User: The target is a DUF995 domain-containing protein from Hyphomicrobiales.
Target sequence: MSGFRTLMLLGAIAGAVSTLSSGAEAAQSKMTKPPVDSTPLTSEELFKLYNNRSWIWKEGAGYFAVKQRQFNAWTAEGKGSYGLGHWFLTDPGKLCFKATWYAKAGNAIALTCFSHRKKGNVVFQKREPEGEWYAFKTAPASLSDEYRKVRPGDYVTARFNRVRTRLSQ
Starting binder sequence: MEIYEFKDSEEEMDFIEELSKKSKKLALAILEKMDELDDEKLNKILVSKLYVAYKEGKSPEELIEIVKNF
Every structure and every binding effect discussed here is computed, not measured, so plausible results are still only predictions. The first mutation is K24E, in the binder's helix 2. What does Lys24 do, and what happens when it becomes glutamate?

Reply: In the starting design, the binder's Lys24 lies against the target's Leu143, a loop residue. With K24E the design ranks far worse, so the start remains the working design. The model gives no pose reliable enough to show where Glu24 goes. Losing the longer lysine chain that covers Leu143, and reversing its charge, may both matter, but the contacts alone don't explain so large a drop.

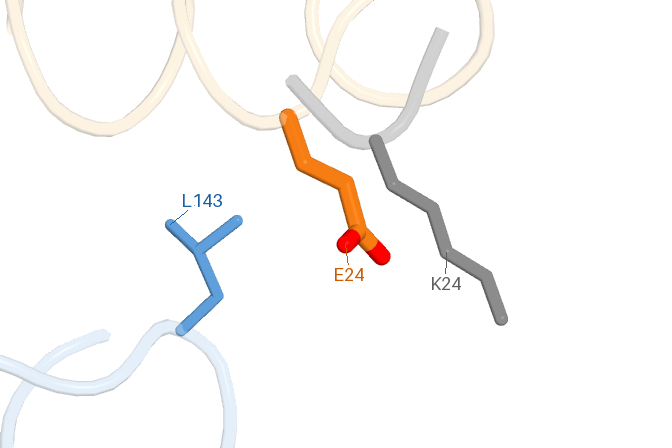
K24E in close-up, with the old side chain in gray, the new one in orange and the target's Leu143 in blue. Only one of the repeated predictions is pictured each time, with dashes for its possible hydrogen bonds; some don't hold up in repeat predictions, and the text doesn't count them.

User: The next round joins two mutations, E10Q/N43F. What are those residues doing beforehand?

Reply: Binder Glu10, in helix 1, packs against the target's Arg159 and forms a salt bridge with Arg162. Asn43, in helix 3, only grazes the target's Pro152. Predicted binding is greatly reduced by the pair, and the working design doesn't change. No dependable pose comes back for either new residue. Glutamine has no charge to offer the arginines, which probably hurts, but Phe43 arrives in the same round and the blame can't be divided.

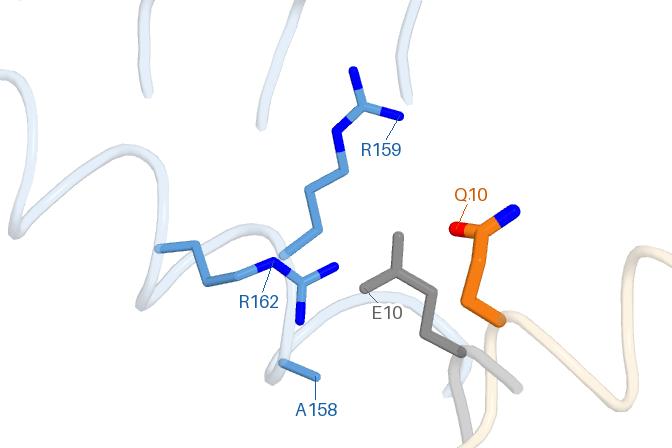
The E10Q site, shown with the target's Ala158, Arg159 and Arg162.

User: What if position 10 changes by itself, and to a positive residue: E10R?

Reply: The starting contacts are the same: Glu10 against Arg159, with a salt bridge to Arg162. This mutation is predicted to diminish binding severely, and it is not kept. The interface can't be modelled with confidence. A likely reason is charge: an arginine replaces an acid beside two target arginines, turning attraction into repulsion.

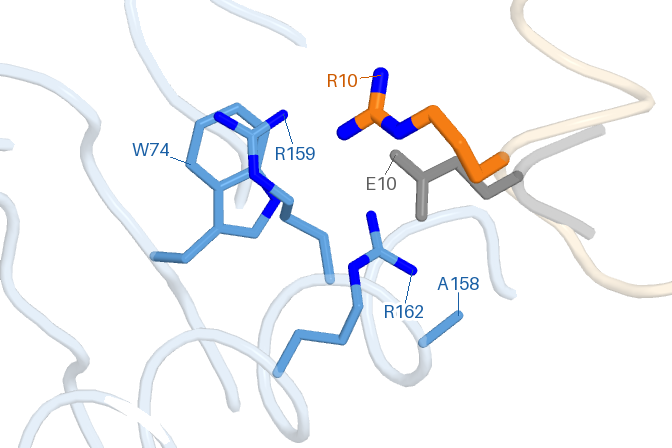
E10R laid onto the earlier design's pose, near the target's Trp74, Ala158, Arg159 and Arg162.

User: Now helix 2 again, with A27S/E32I. What do those two positions touch?

Reply: Ala27 packs on the target's Leu143, and Glu32 rests on Ala141. The double mutant ranks worse, a plain loss but not a collapse, and the working design stands. Ile32 still covers Ala141, and the binder's Met34 picks up contact with Pro152. Ser27, however, leaves Leu143 and comes only marginally close to Arg148. Swapping a small nonpolar residue for a polar one may weaken the cover over Leu143, though the two mutations aren't separated.

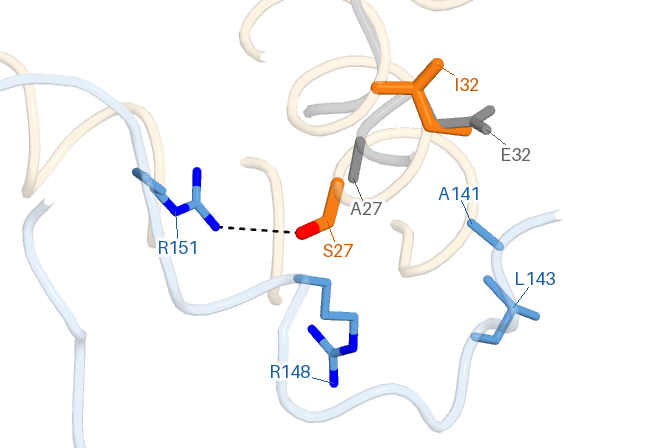
E32I and A27S with the target's Ala141, Leu143, Arg148 and Arg151.

User: S9A/L31D touches two helices at once. What is at stake?

Reply: Ser9, in helix 1, hydrogen-bonds to the backbone of the target's Asp154 and packs on Tyr155. Leu31, in helix 2, packs on Arg151. Together the mutations leave the design ranking lower, by a clear margin, and neither is carried forward. Ala9 keeps the Tyr155 contact but has no side-chain hydrogen bond to give. Asp31 gains a salt bridge with Arg148, and Glu32 gains a hydrogen bond to the backbone of Ala141, while Ala27 loses Leu143. The new polar contacts apparently don't repay what is lost, but this round can't say which mutation costs more.

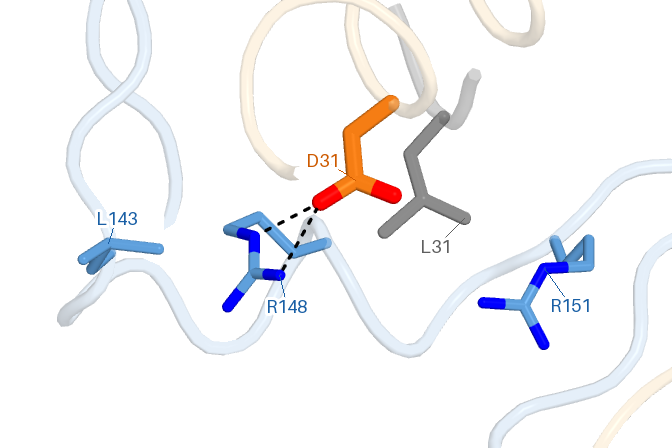
L31D beside the target's Leu143, Arg148 and Arg151.

User: I30L is a swap between two nonpolar residues of the same size. Does Ile30 touch the target at all?

Reply: No, it has no steady contact with the target, and neither does Leu30. Even so, predicted binding is improved, and I30L becomes part of the working design. The interface contacts don't explain the gain. An effect on how the binder itself packs is possible, but that is a guess.

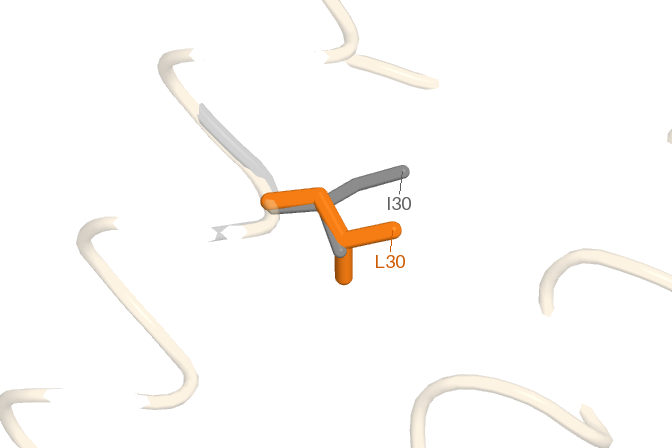
I30L within the binder, where no target residue is near enough to be drawn.

User: With Leu30 in place, the next round is I16V/K24E. What do the old residues do here?

Reply: Ile16, in helix 1, makes only slight contact with the target's Arg151 and Tyr155, while Lys24 packs on Leu143 as before. The pair ranks far worse and is dropped. Neither new residue can be placed reliably. K24E was just as damaging alone in the starting design, so it may account for much of this, leaving the effect of I16V unknown.

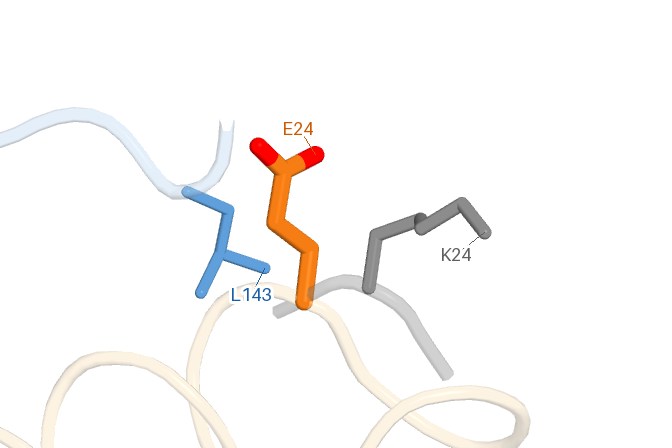
K24E in the I16V/K24E variant, with the target's Leu143.

User: E10R comes up again, this time on the design with Leu30. Has the setting changed?

Reply: A little. Glu10 now forms salt bridges with both Arg159 and Arg162 of the target. The mutation again sends the predicted ranking far down, and the working design keeps Glu10. As before, there is no trustworthy pose. The same charge argument fits: the arginine faces two residues that carry its own charge.

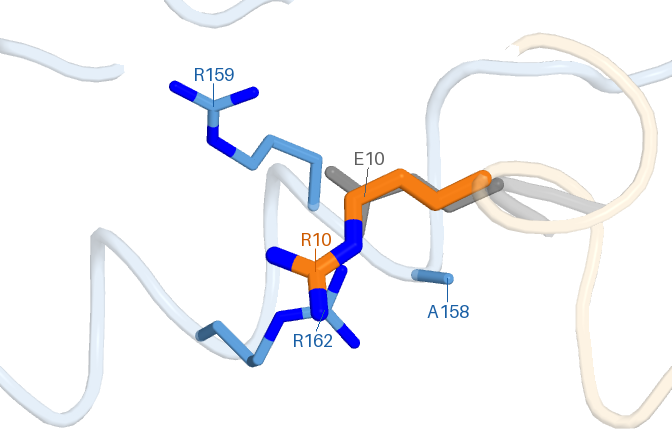
E10R laid onto the earlier design's pose, with the target's Ala158, Arg159 and Arg162.

User: L31D now gets a round without S9A. What does Leu31 hold, and how does aspartate do?

Reply: Leu31 packs on the target's Arg148 and Arg151. Aspartate ranks worse, again plainly, so Leu31 stays. That happens even though Asp31 forms salt bridges with both arginines and Glu32 gains its hydrogen bond to the backbone of Ala141. Ala27 again loses Leu143. The likely lesson is that the added charge pairing doesn't make up for the nonpolar contact given up.

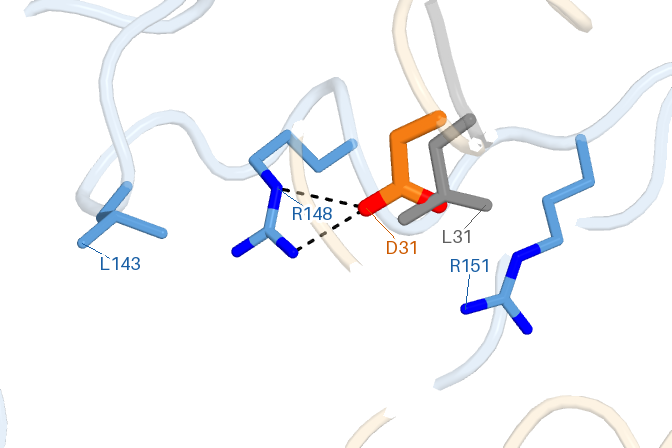
L31D with the target's Leu143, Arg148 and Arg151.

User: What about M13E in helix 1?

Reply: Met13 packs on the target's Ile56 and Tyr155. Replacing it with glutamate is predicted to diminish binding by a large amount, and the mutation is rejected. Glu13 does form a salt bridge with Arg151 and stays against Tyr155, but contact with Ile56 is gone. Ala27 also loses Leu143, and Leu31 loses Arg151. A charged side chain is probably a poor partner for the nonpolar Ile56.

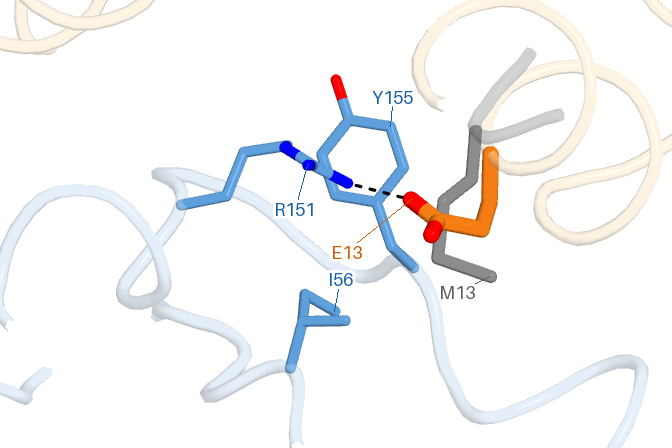
M13E with the target's Ile56, Arg151 and Tyr155.

User: The next round is E10R/E12L. Position 10 is familiar, so what does Glu12 do?

Reply: Glu12 hydrogen-bonds to the target's Tyr155 and packs on it, while Glu10 still bridges Arg159 and Arg162. This time the design ranks better, and both mutations join the working design. Arg10 now hydrogen-bonds to the backbone of Lys58, and Leu12 packs on Arg151 and Tyr155. Elsewhere in the binder, Asp8 gains a salt bridge with Arg159, and Ser9 gains packing on Ile56 and a backbone-to-backbone hydrogen bond with Tyr155. Met13 gives up Tyr155. Asp8 may take over some of the acid's role near Arg159. E12L is never tried alone, so the credit belongs to the pair.

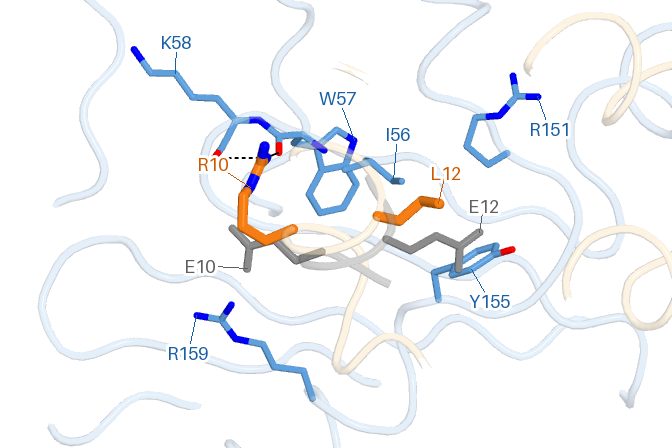
E10R and E12L, with the old binder laid onto the new pose, near the target's Ile56, Trp57, Lys58, Arg151, Tyr155 and Arg159.

User: Leu31 returns, now as L31R. What would arginine replace?

Reply: It replaces a leucine that packs on Arg148 and Arg151 and whose backbone hydrogen-bonds to Arg151. The variant ranks far lower, and Leu31 is retained. The prediction doesn't settle on a pose. Bringing a positive charge up to two target arginines is the probable problem.

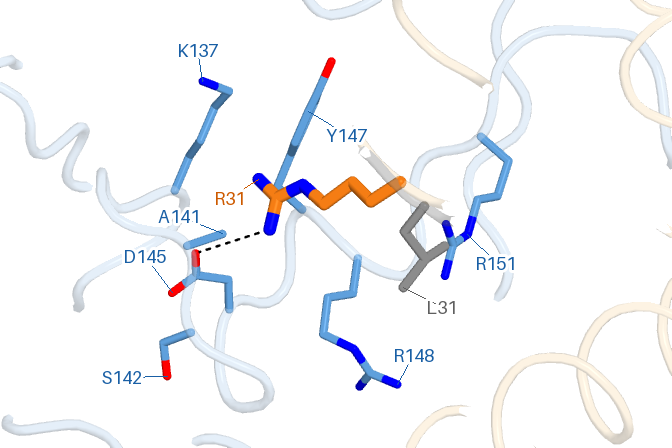
L31R among the target's Lys137, Ala141, Ser142, Asp145, Tyr147, Arg148 and Arg151.

User: D35V removes a charge from helix 2. What does Asp35 contact?

Reply: Asp35 has salt bridges with three target arginines, Arg53, Arg148 and Arg151, and packs on Tyr147. With valine there, predicted binding is heavily reduced, and the working design keeps its aspartate. The modelled pose is too uncertain to read. Valine can't pair with any of those positive charges, which is a sufficient reason to expect a loss.

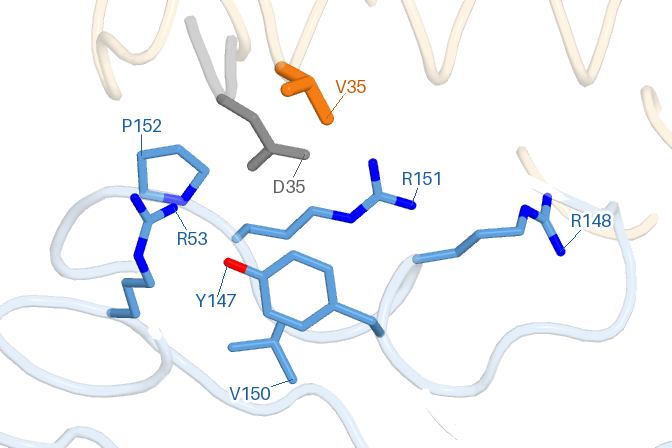
D35V with the target's Arg53, Tyr147, Arg148, Val150, Arg151 and Pro152.

User: And L12Q/K44Y?

Reply: Leu12 packs on the target's Arg151 and Tyr155, and Lys44, in helix 3, also packs on Tyr155. The double mutant falls far down the predicted ranking, so neither mutation is kept. No confident contacts can be given for Gln12 or Tyr44. Both mutations alter the surroundings of Tyr155, and glutamine is more polar than leucine, but the round doesn't show which change does the harm.

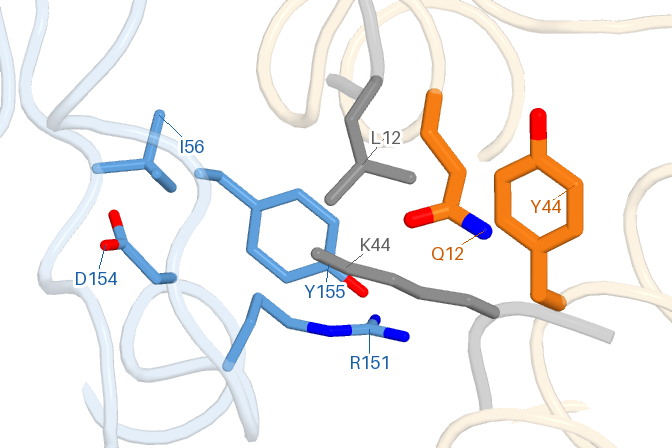
L12Q and K44Y near the target's Ile56, Arg151, Asp154 and Tyr155.

User: M34L/N43S changes two residues at the edge of the contact. How much do they touch?

Reply: Very little. Met34 comes lightly against Arg151, Pro152 and Tyr155, and Asn43 against Pro152. The pair is predicted to boost binding, and both mutations enter the working design. Leu34 keeps faint contact with Arg151 and Pro152, and Ser43 lightly meets Pro152 and Tyr155. Such small shifts don't really explain the improvement, and the two mutations aren't tested apart.

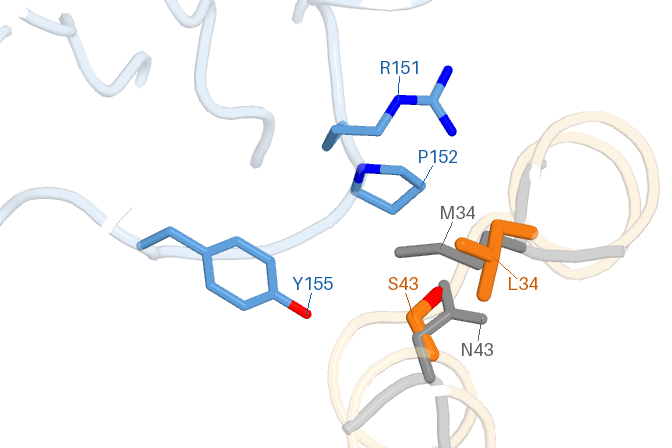
M34L and N43S with the target's Arg151, Pro152 and Tyr155.

User: Next is L12V/I16K. What do the old side chains offer?

Reply: Leu12 packs on Arg151 and Tyr155, while Ile16 only skims Arg151. The variant ranks much worse, and the working design is unchanged. Neither residue has a reliable modelled position. Lys16 would put a positive charge near Arg151, which may be unfavorable, while valine covers less than leucine. The two effects remain tangled.

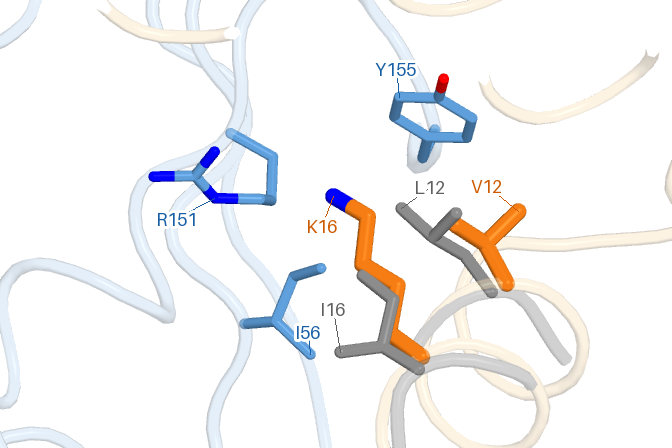
L12V and I16K laid onto the earlier design's pose, with the target's Ile56, Arg151 and Tyr155.

User: R10E/L31D puts the original glutamate back at position 10 and aspartate at 31. What happens?

Reply: Arg10 has only light contact with the target's Trp57, Lys58 and Arg159, and Leu31 packs on Arg148 and Arg151. Predicted binding drops sharply, so both mutations are refused. Yet Glu10 regains salt bridges with Arg159 and Arg162, and Asp31 forms them with Arg148 and Arg151. In exchange, Asp35 loses its salt bridges with Arg148 and Arg151, gaining a hydrogen bond to Tyr147, and Ala27 loses Leu143. Asp31 may simply be competing with Asp35 for the same arginines. L31D was already harmful alone, so the share due to R10E is unclear.

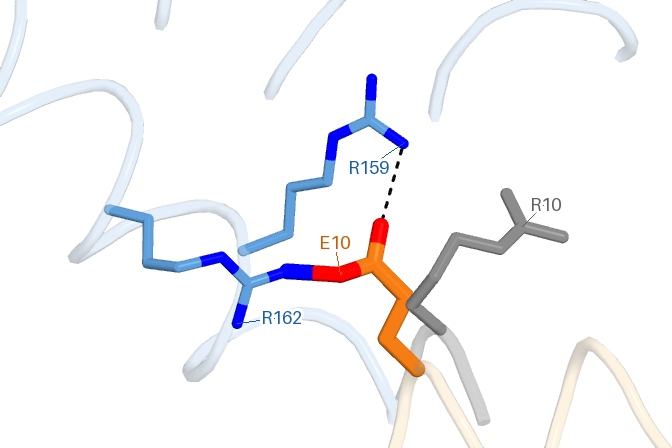
R10E, with the old binder laid onto the new pose, near the target's Arg159 and Arg162.

User: Which design is best overall, and what does this target want from a binder?

Reply: The best is the design reached with M34L/N43S, which also carries I30L and E10R/E12L. It ranks far better than the start, with a confident predicted interface.
Best binder sequence: MEIYEFKDSRELMDFIEELSKKSKKLALALLEKLDELDDEKLSKILVSKLYVAYKEGKSPEELIEIVKNF

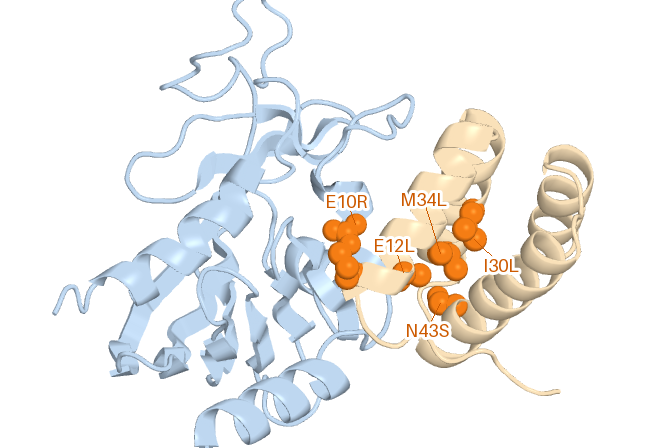
The whole complex, with the target in pale blue, the binder in pale orange and the side chains that differ from the start as orange spheres.

The predictions favor a nonpolar strip matched with well-placed acids. At position 31, leucine suits the target's Arg148 and Arg151 better than aspartate, and far better than arginine. Met13 should stay nonpolar against Ile56. Leu12 works well on Arg151 and Tyr155, though its replacements were tested only alongside other mutations. Ala27 and Lys24 cover Leu143, and glutamate at 24 is best avoided.

Asp35 needs its negative charge for the target's arginines. Asp8 and Asp38 also form salt bridges, with Arg159 and Arg53, but neither was varied. Position 10 depends on its neighbors: arginine fails beside Glu12 but succeeds together with Leu12. The gains from I30L and M34L/N43S are worth keeping, though the contacts don't explain them.

Above all, a new salt bridge is not a gain in itself. Here, those bought by giving up nonpolar contact at positions 13 and 31 come with weaker predicted binding.